A glutamate sits on a strand at the heart of this binding site, offering a carboxylate for hydrogen bonds and a short carbon chain for packing. Nearby are a hydrophobic patch and a loop bearing two phenylalanines. The target is a PRC-barrel domain-containing protein from Methanomassiliicoccales, and the binder is a helical minibinder of 67 residues.

Target sequence: MTEDFYGKGSIPLSMQGLEELVGLELISSDARAIGTVEGVSIDVSEWYVRAIRVGLRRGTEKLIGRQTRFFMLDKVLINTVNLGRVSDAVMMKQPLAALKEQVMPEDERMMPAGAFIGMRVMCDDAVLLGHVDNILIDTSDGWRIPFIQVKLSREAKGLWEKGSDKAAPPLVNVTTGSIRAVGDMVILSLTVNQVREGSEREISDALNTGGAEGRSVH

Starting binder: DLERDLFDFVERLLDDFGFSPEIKQIGKNLLRQILEESGNADDEDEYYDIFWEWLREFRREIRRMRR

The two are predicted to dock like this:
């Protein structure tokens, strides 16, 4: 049995944290370098990465009719529906020649991920849970964001430890399905105790479904 | 000033990903090191090469710190 369903602390092995996307190369379906991932825009109503912000390789901007300015070029937004597999690179589903058709304008449904990181998170029982530390992205499933990671406040840790015989973790995964609203802060539909119970169930489920042969203790 | 433009660009990139002040400072220090090693870069192509080297090295450093 695997001892940890989650790699790199609390991140499921099938998902990536936001920082794992910085600087990934974007590659066309005909194996041509397009540029690099230099930002991420998320939809905080539907909870998916709506677009990646791509710094185009020199010369590539001509394919989309854009002017080149040294480091002042507007970032090009590529709709994530046009992206395939993510590994050491991000694959675009189309060849380089079709790049112009893959570019989308910025719209009201986009929030830069950096603007979301650090937002305060409030529970339904008016407890400050903490602040957004990361988003967890499943690039193999529509670039959806099933979880955010919250760095717990001191108050939340105290309440957490009253409800459990274990120390509060420094980071907790919160399902985006429990987010009621995003504005000046993130409002959850859950109390602190419900967040803790969900976290404990998630860890328990990962241990039970992690699969590998368990170690015997004699 | 191309060098200043590069630092401003890197600062915005780091902000767009929400990196902490500590990690942002690591990124900026790395850029300074690469600039010093490159010597007297003087055109846009040279500064793009520096940026690409920085991005690759920064990504490697971030992955190392998370491991």
């Amino acid at each position: 049995m695997t001892e940890d369903f989650y790699g790199k602390g609390s991140i499921p092995l099938s998902m990536q944290g936001l920082e794992e996307l910085v600087g990934l190369e974007l590659i066309s379906s005909d194996a041509r370098a397009i540029g690099t991932v230099e930002g991420v825009s998320i939809d905080v109503s539907e909870w998916y990465v709506r677009a990646i912000r791509v710094g185009l390789r020199r010369g590539t901007e001509k394919l989309i009719g854009r002017q080149t300015r040294f480091f002042m070029l507007d970032k090009v937004l590529i709709n994530t529906v046009n992206l395939g597999r993510v590994s050491d690179a991000v694959m675009m589903k189309q060849p380089l020649a079709a790049l112009k058709e893959q570019v989308m304008p910025e719209d009201e449904r986009m929030m830069p991920a950096g603007a979301f990181i650090g937002m305060r998170v409030m529970c339904d029982d008016a407890v400050l849970l903490g602040h957004v530390d990361n988003i967890l992205i499943d690039t193999s499933d529509g670039w959806r964001i099933p979880f955010i990671q919250v760095k717990l406040s001191r108050e939340a840790k105290g309440l957490w430890e009253k409800g459990s015989d274990k120390a509060a973790p420094p980071l907790v995964n919160v399902t985006t399905g429990s987010i009621r609203a995003v504005g000046d802060m993130v409002i959850l539909s859950l109390t602190v105790n419900q967040v803790r119970e969900g976290s404990e169930r998630e860890i328990s489920d990962a241990l039970n479904t992690g699969g590998a042969e368990g170690r015997s203790v004699h | 000033d191309l060098e200043r433009d590069l630092f401003d660009f890197v600062e915005r990139l780091l902000d767009d990903f929400g990196f902490s002040p500590e990690i942002k400072q690591i990124g900026k220090n790395l850029l300074r090191q690469i600039l010093e090693e490159s010597g007297n870069a003087d055109d846009e192509d040279e500064y793009y090469d520096i940026f690409w080297e920085w991005l690759r090295e920064f990504r490697r450093e971030i992955r190392r710190m998370r491991r």

All structures and outcomes here are computed predictions, untested by experiment. Each step mutates the baseline, the best design so far, and is compared with it.

## Step 1: Positions 44 and 48

What do Glu44Asp and Tyr48Pro do to the binder's third helix?

Result: The design ranks far worse, with no reliable bound structure. In the baseline, Glu44 rests on target Phe70, and Tyr48 on target Arg58 and Phe71. Proline removes an aromatic ring and tends to disrupt helices, making it the likelier cause.

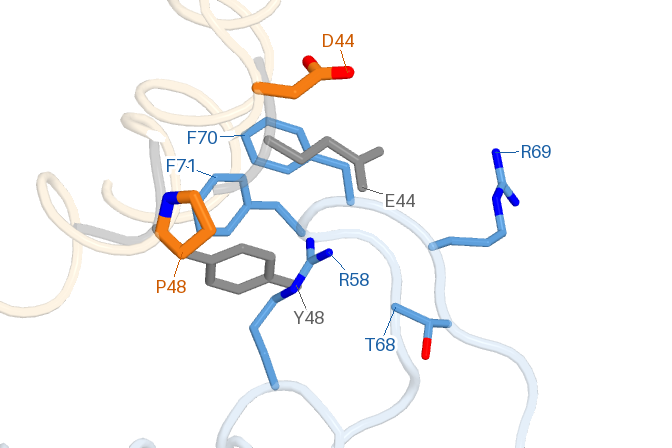
Tyr48Pro and Glu44Asp are overlaid on the baseline pose near target Arg58, Phe70 and Phe71, with old side chains gray, new ones orange and target residues blue. The close-ups each come from a single predicted structure, whose polar contacts are dashed; some don't hold up in repeat predictions, and the text doesn't count them.

## Step 2: Positions 13, 44 and 66

How does the binder fare with Leu13Val, Glu44Asp and Arg66Lys?

Result: The modelled interaction gets much weaker, and the binder's placement becomes uncertain. Leu13 originally touches target Glu38, Glu44 touches Phe70, and Arg66 forms a salt bridge with Glu19. All three replacements are chemically conservative, and this step alone cannot say which matters.

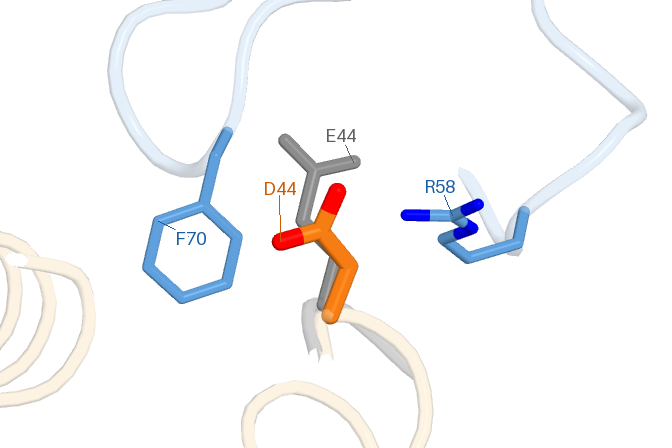
Glu44Asp is superimposed on the baseline pose beside target Arg58 and Phe70.

## Step 3: Positions 2, 51 and 59

What follows from Leu2Phe, Phe51Tyr and Arg59Phe?

Result: The set is predicted to be highly damaging, and no dependable pose emerges. In the baseline, Leu2 meets target Phe70, Phe51 meets Glu38 and Phe71, and Arg59 hydrogen-bonds to the backbone of Glu20 and Val22. A phenylalanine side chain cannot donate those bonds, which may contribute.

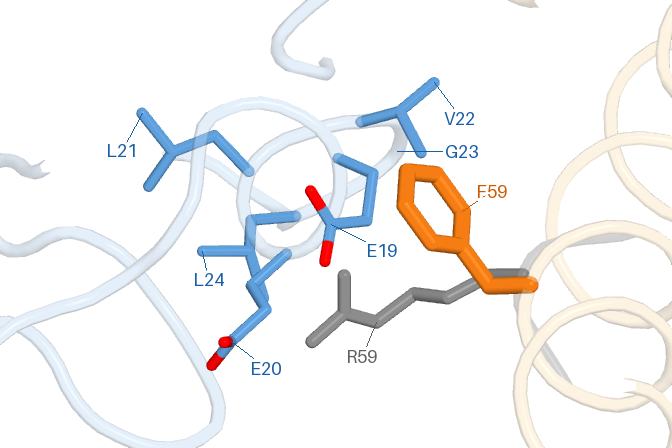
Arg59Phe is overlaid on the baseline pose along target Glu19 to Leu24.

## Step 4: Positions 2 and 13

How do Leu2Val and Leu13Phe affect the first helix?

Result: The variant ranks worse and cannot be placed confidently. Valine shortens the side chain that reaches target Phe70, while phenylalanine adds bulk against Glu38. Either could upset the fit.

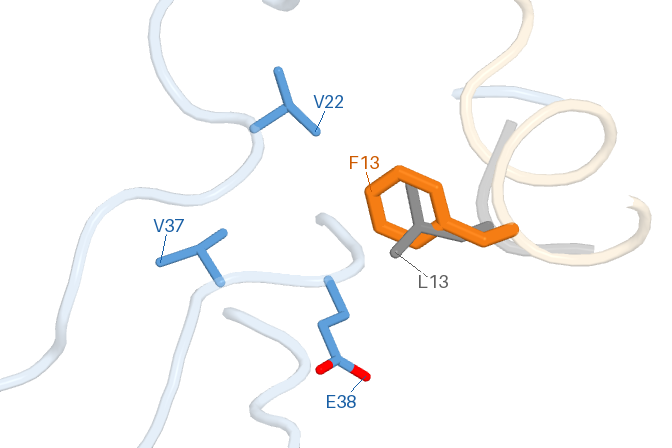
Leu13Phe is superimposed on the baseline pose near target Val22, Val37 and Glu38.

## Step 5: Positions 12 and 44

What happens with Arg12Tyr and Glu44Ala?

Result: This pair ranks far worse, again without a trustworthy pose. Arg12 originally hydrogen-bonds to the backbone of target Phe71, and Glu44 lies against Phe70. Both charges disappear and alanine has little reach, but the two effects cannot be separated.

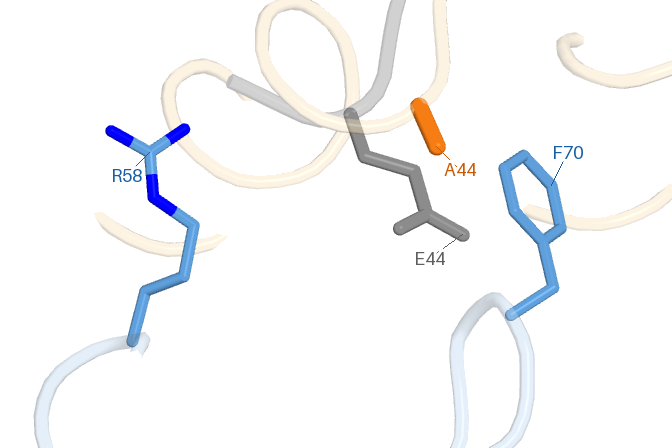
Glu44Ala is shown with target Arg58 and Phe70.

## Step 6: Positions 13 and 44

What do Leu13Val and Glu44Asp do on their own?

Result: The design ranks better and becomes the baseline. Val13 keeps the contact with target Glu38, while Asp44 trades packing on Phe70 for a salt bridge with Arg69, a plausible source of the gain. Binder Leu2 and Asp5 leave Phe70, Asp5 and Tyr47 reach Phe71, and Asp16 loses its salt bridge with Lys75.

Step 2 differs only by Arg66Lys, so that mutation accounts for the poor prediction there.

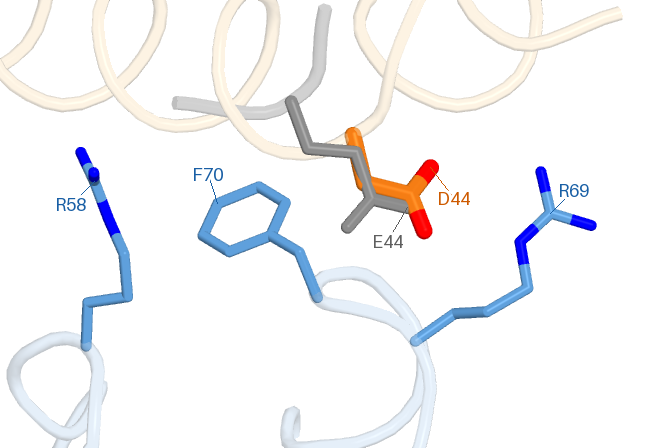
Glu44Asp is shown with target Arg58, Arg69 and Phe70.

## Step 7: Positions 12 and 51

How does the interface respond to Arg12Glu and Phe51Tyr?

Result: The modelled interaction gets stronger, and both mutations are kept. Arg12 has no stable contact in the baseline, and Glu12 only grazes target Lys75. Phe51 packs against Glu38 and Phe70, whereas Tyr51 hydrogen-bonds to Glu38. Giving that carboxylate a donor is the likelier explanation, though it is not isolated. Binder Leu2 and Asp44 also gain contact with Phe70, and Phe9 with Met72.

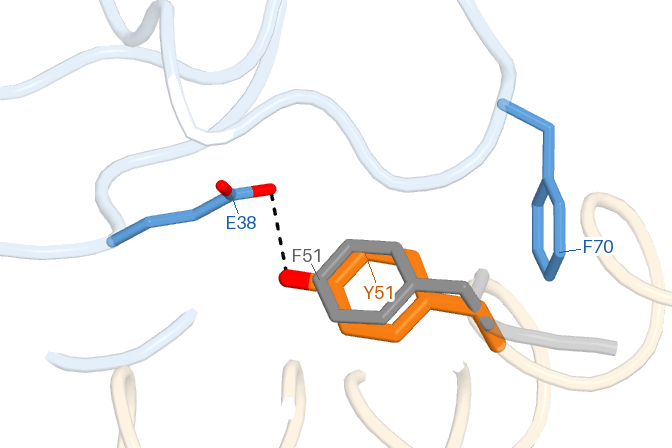
Phe51Tyr appears beside target Glu38 and Phe70.

## Step 8: Positions 48 and 55

What is the effect of Tyr48Phe with Leu55Gln?

Result: The pair is predicted to be damaging. Phe48 lies against target Arg57 and Arg58 but lacks the hydroxyl that bonds Tyr48 to the Leu56 backbone. Gln55 replaces leucine's packing on Gly23 and Thr36 with a hydrogen bond to Thr36. The new bond apparently does not repay these losses.

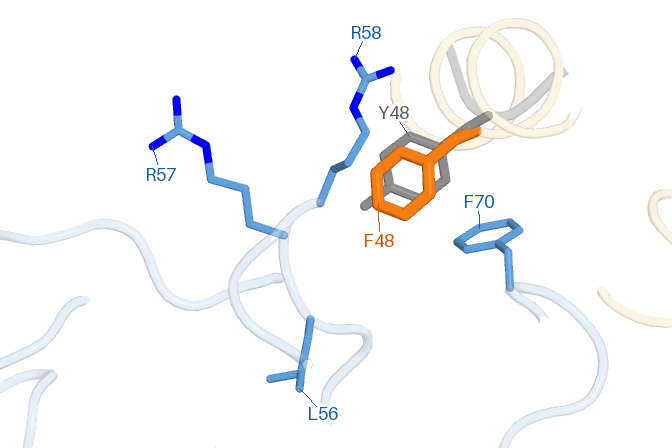
Tyr48Phe is drawn with target Leu56, Arg57, Arg58 and Phe70.

## Step 9: Positions 6, 9 and 17

What comes of Leu6Phe, Phe9Tyr and Phe17His?

Result: The design ranks far worse. Phe6 keeps leucine's contact with target Phe71, and Tyr9 leaves Met72 but hydrogen-bonds to Glu38. Phe17 covers a patch formed by Leu18, Leu21, Val22, Glu38, Gly39 and Val40. His17 bonds to the backbone of Leu18 and Glu38 but loses Leu21 and Val40. A polar ring may suit this greasy surface poorly, even with added hydrogen bonds.

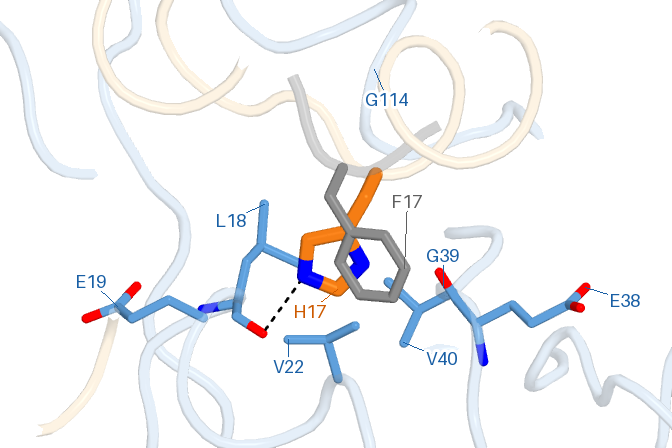
Phe17His is shown among target Leu18, Val22, Glu38, Gly39 and Val40.

## Step 10: Positions 6 and 9

How does Leu6Phe fare alongside Phe9Leu?

Result: The predicted interaction is much weaker. Phe6 again touches target Phe71, but Leu9 gives up Phe9's packing on Phe71 and Met72 and merely brushes Lys75. Binder Glu12 gains a salt bridge with Lys75, while Phe17 loses Val40. Losing the ring at position 9 may hurt, and Leu6Phe, shared with step 9, is also suspect.

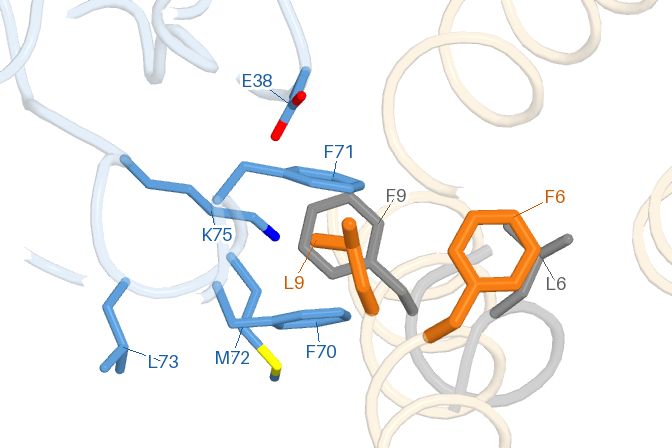
Phe9Leu and Leu6Phe are drawn near target Glu38, Phe71, Met72 and Lys75.

## Step 11: Positions 5 and 62

What do Asp5Glu and Ile62Lys bring?

Result: Together they rank far worse. Glu5 reaches target Phe70, where Asp5 has no lasting contact, and Lys62 touches Glu19 as isoleucine does, without forming a salt bridge. These contacts do not explain the drop.

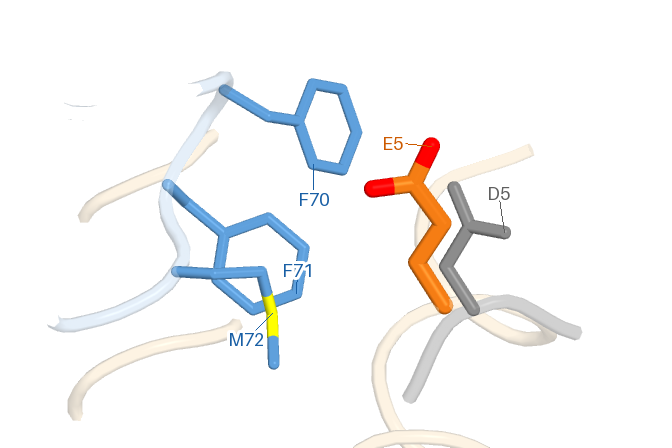
Asp5Glu is shown beside target Phe70, Phe71 and Met72.

## Step 12: Positions 9, 16 and 66

What happens with Phe9His, Asp16Asn and Arg66Met?

Result: The combination is predicted to be advantageous and becomes the baseline. His9 exchanges packing on target Phe71 and Met72 for a hydrogen bond to Glu38. Asn16 keeps aspartate's backbone bond with Gly114, adds a hydrogen bond to the Glu38 backbone and packs on Gly39. Met66 stays against Glu19, giving up salt bridges with Glu19 and Glu20 but also removing a positive charge near Lys8. Binder Phe17 loses Val40.

Neutral donors around Glu38 plausibly help, although no single mutation can take the credit.

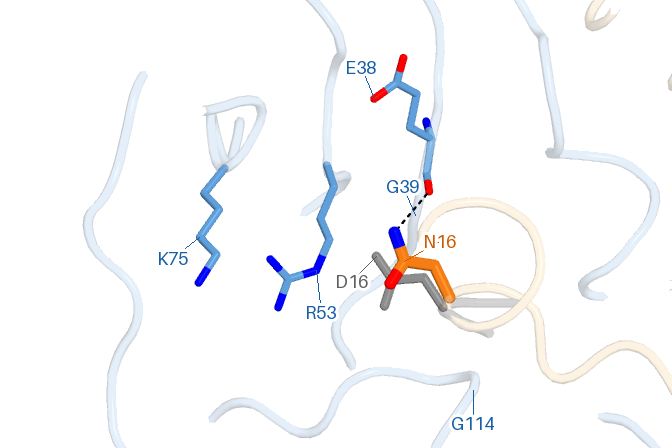
Asp16Asn is drawn with target Glu38, Gly39, Arg53, Lys75 and Gly114.

## Step 13: Positions 17 and 55

How does the binder respond to Phe17Leu and Leu55Gln?

Result: The modelled interaction weakens sharply. Leu17 retains target Val22 and Glu38 but loses Leu18, Leu21 and Gly39, and neighboring Asn16 loses its new contacts. Gln55 again bonds to Thr36 and leaves Gly23. Leucine may be too small for the patch, though Leu55Gln also appears in step 8 and could share the blame.

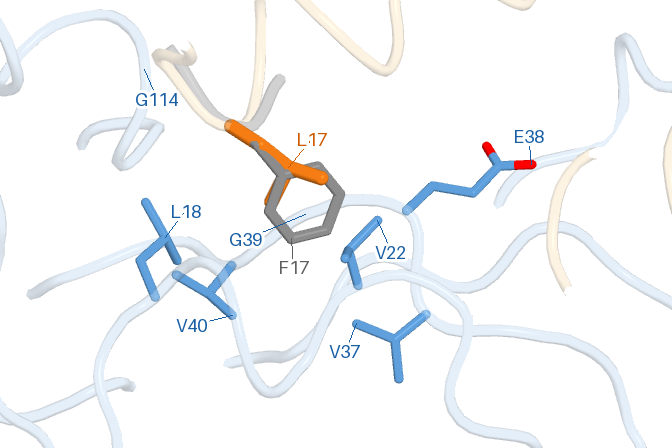
Phe17Leu is shown among target Leu18, Val22, Glu38 and Gly39.

## Step 14: Positions 26, 42 and 66

What do Ile26Met, Asp42Thr and Met66Lys do?

Result: They are predicted to be tolerated, ranking about the same, so the baseline stays. Position 26 in the second helix and position 42 in a loop make no stable target contact before or after. Lys66 touches target Glu19 as methionine does. Lysine's cost in step 2 therefore seems to depend on the surrounding design.

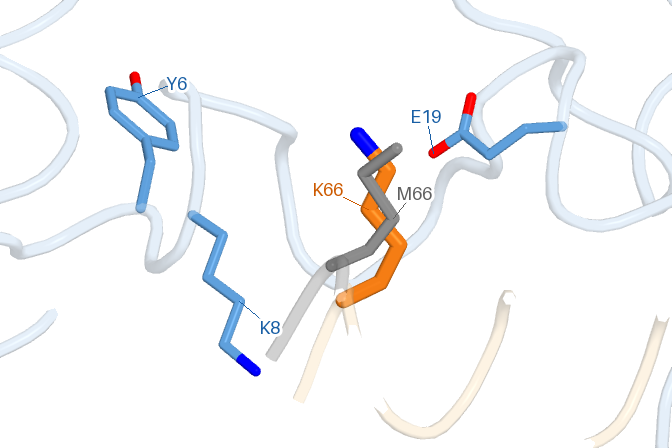
Met66Lys appears with target Tyr6, Lys8 and Glu19.

## Step 15: Positions 18 and 62

What is the effect of Gly18Gln and Ile62Arg?

Result: The variant ranks far worse, with no convincing pose. Gly18, in a binder loop, skims target Gly114 and Ile117, so glutamine might crowd them or strain the turn. Arginine replaces the isoleucine resting on Glu19 and, like Lys62 in step 11, adds a positive charge. Either mutation could be responsible.

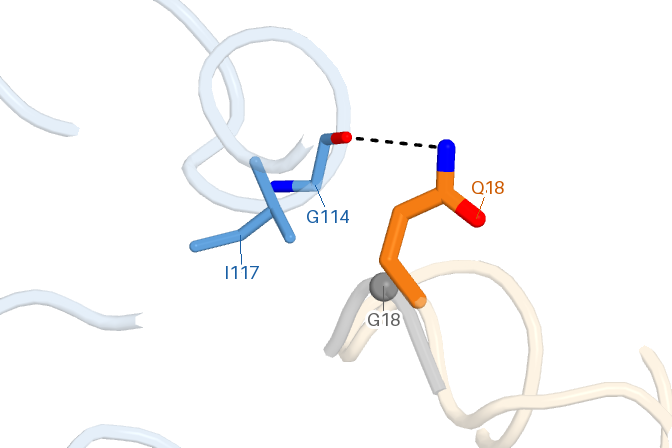
Gly18Gln is shown beside target Gly114 and Ile117.

## The final design

The best design comes from step 12 and carries Phe9His, Arg12Glu, Leu13Val, Asp16Asn, Glu44Asp, Phe51Tyr and Arg66Met. It ranks far better than the start, with a confidently predicted interface.

Final binder: DLERDLFDHVEEVLDNFGFSPEIKQIGKNLLRQILEESGNADDDDEYYDIYWEWLREFRREIRRMMR

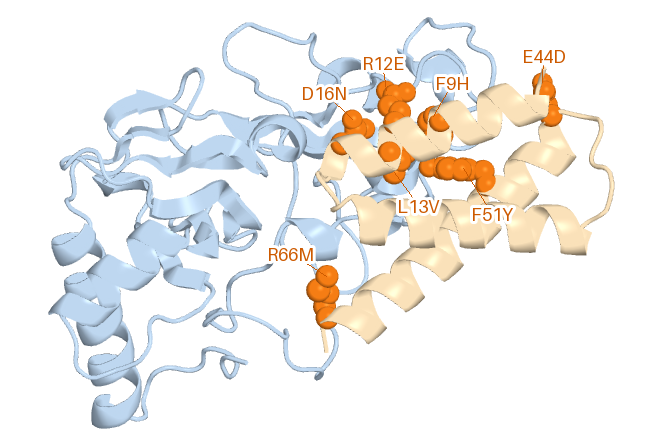
The whole final complex shows the target in pale blue, the binder in pale orange and the mutated side chains as orange spheres.

## What this target wants

The predictions favor neutral hydrogen-bond donors around target Glu38: binder His9 and Tyr51 bond to it, Asn16 meets its backbone, and compact Val13 packs alongside.

Hydrophobic packing surrounds this polar center. The models favor a large nonpolar ring, binder Phe17, over target Leu18, Leu21 and Val22, with Phe19 beside it. Binder Leu6, Tyr47 and Tyr48 engage the loop bearing Phe70 and Phe71, while Trp52 and Leu55 cover Thr36. Binder Arg59 supplies bonds to the backbone of Glu20 and Val22, Asp45 pairs with Arg58, and uncharged Ile62 and Met66 rest on Glu19.

Since every mutation is tested in company, the warnings are inferences. The predictions disfavor designs with proline at binder position 48, a smaller or polar residue at 17, phenylalanine at 6 or 59, glutamine at 18 or 55, or a positive charge at 62. Extra hydrogen bonds alone do not ensure a better ranking, especially where they displace hydrophobic packing at 17 or 55.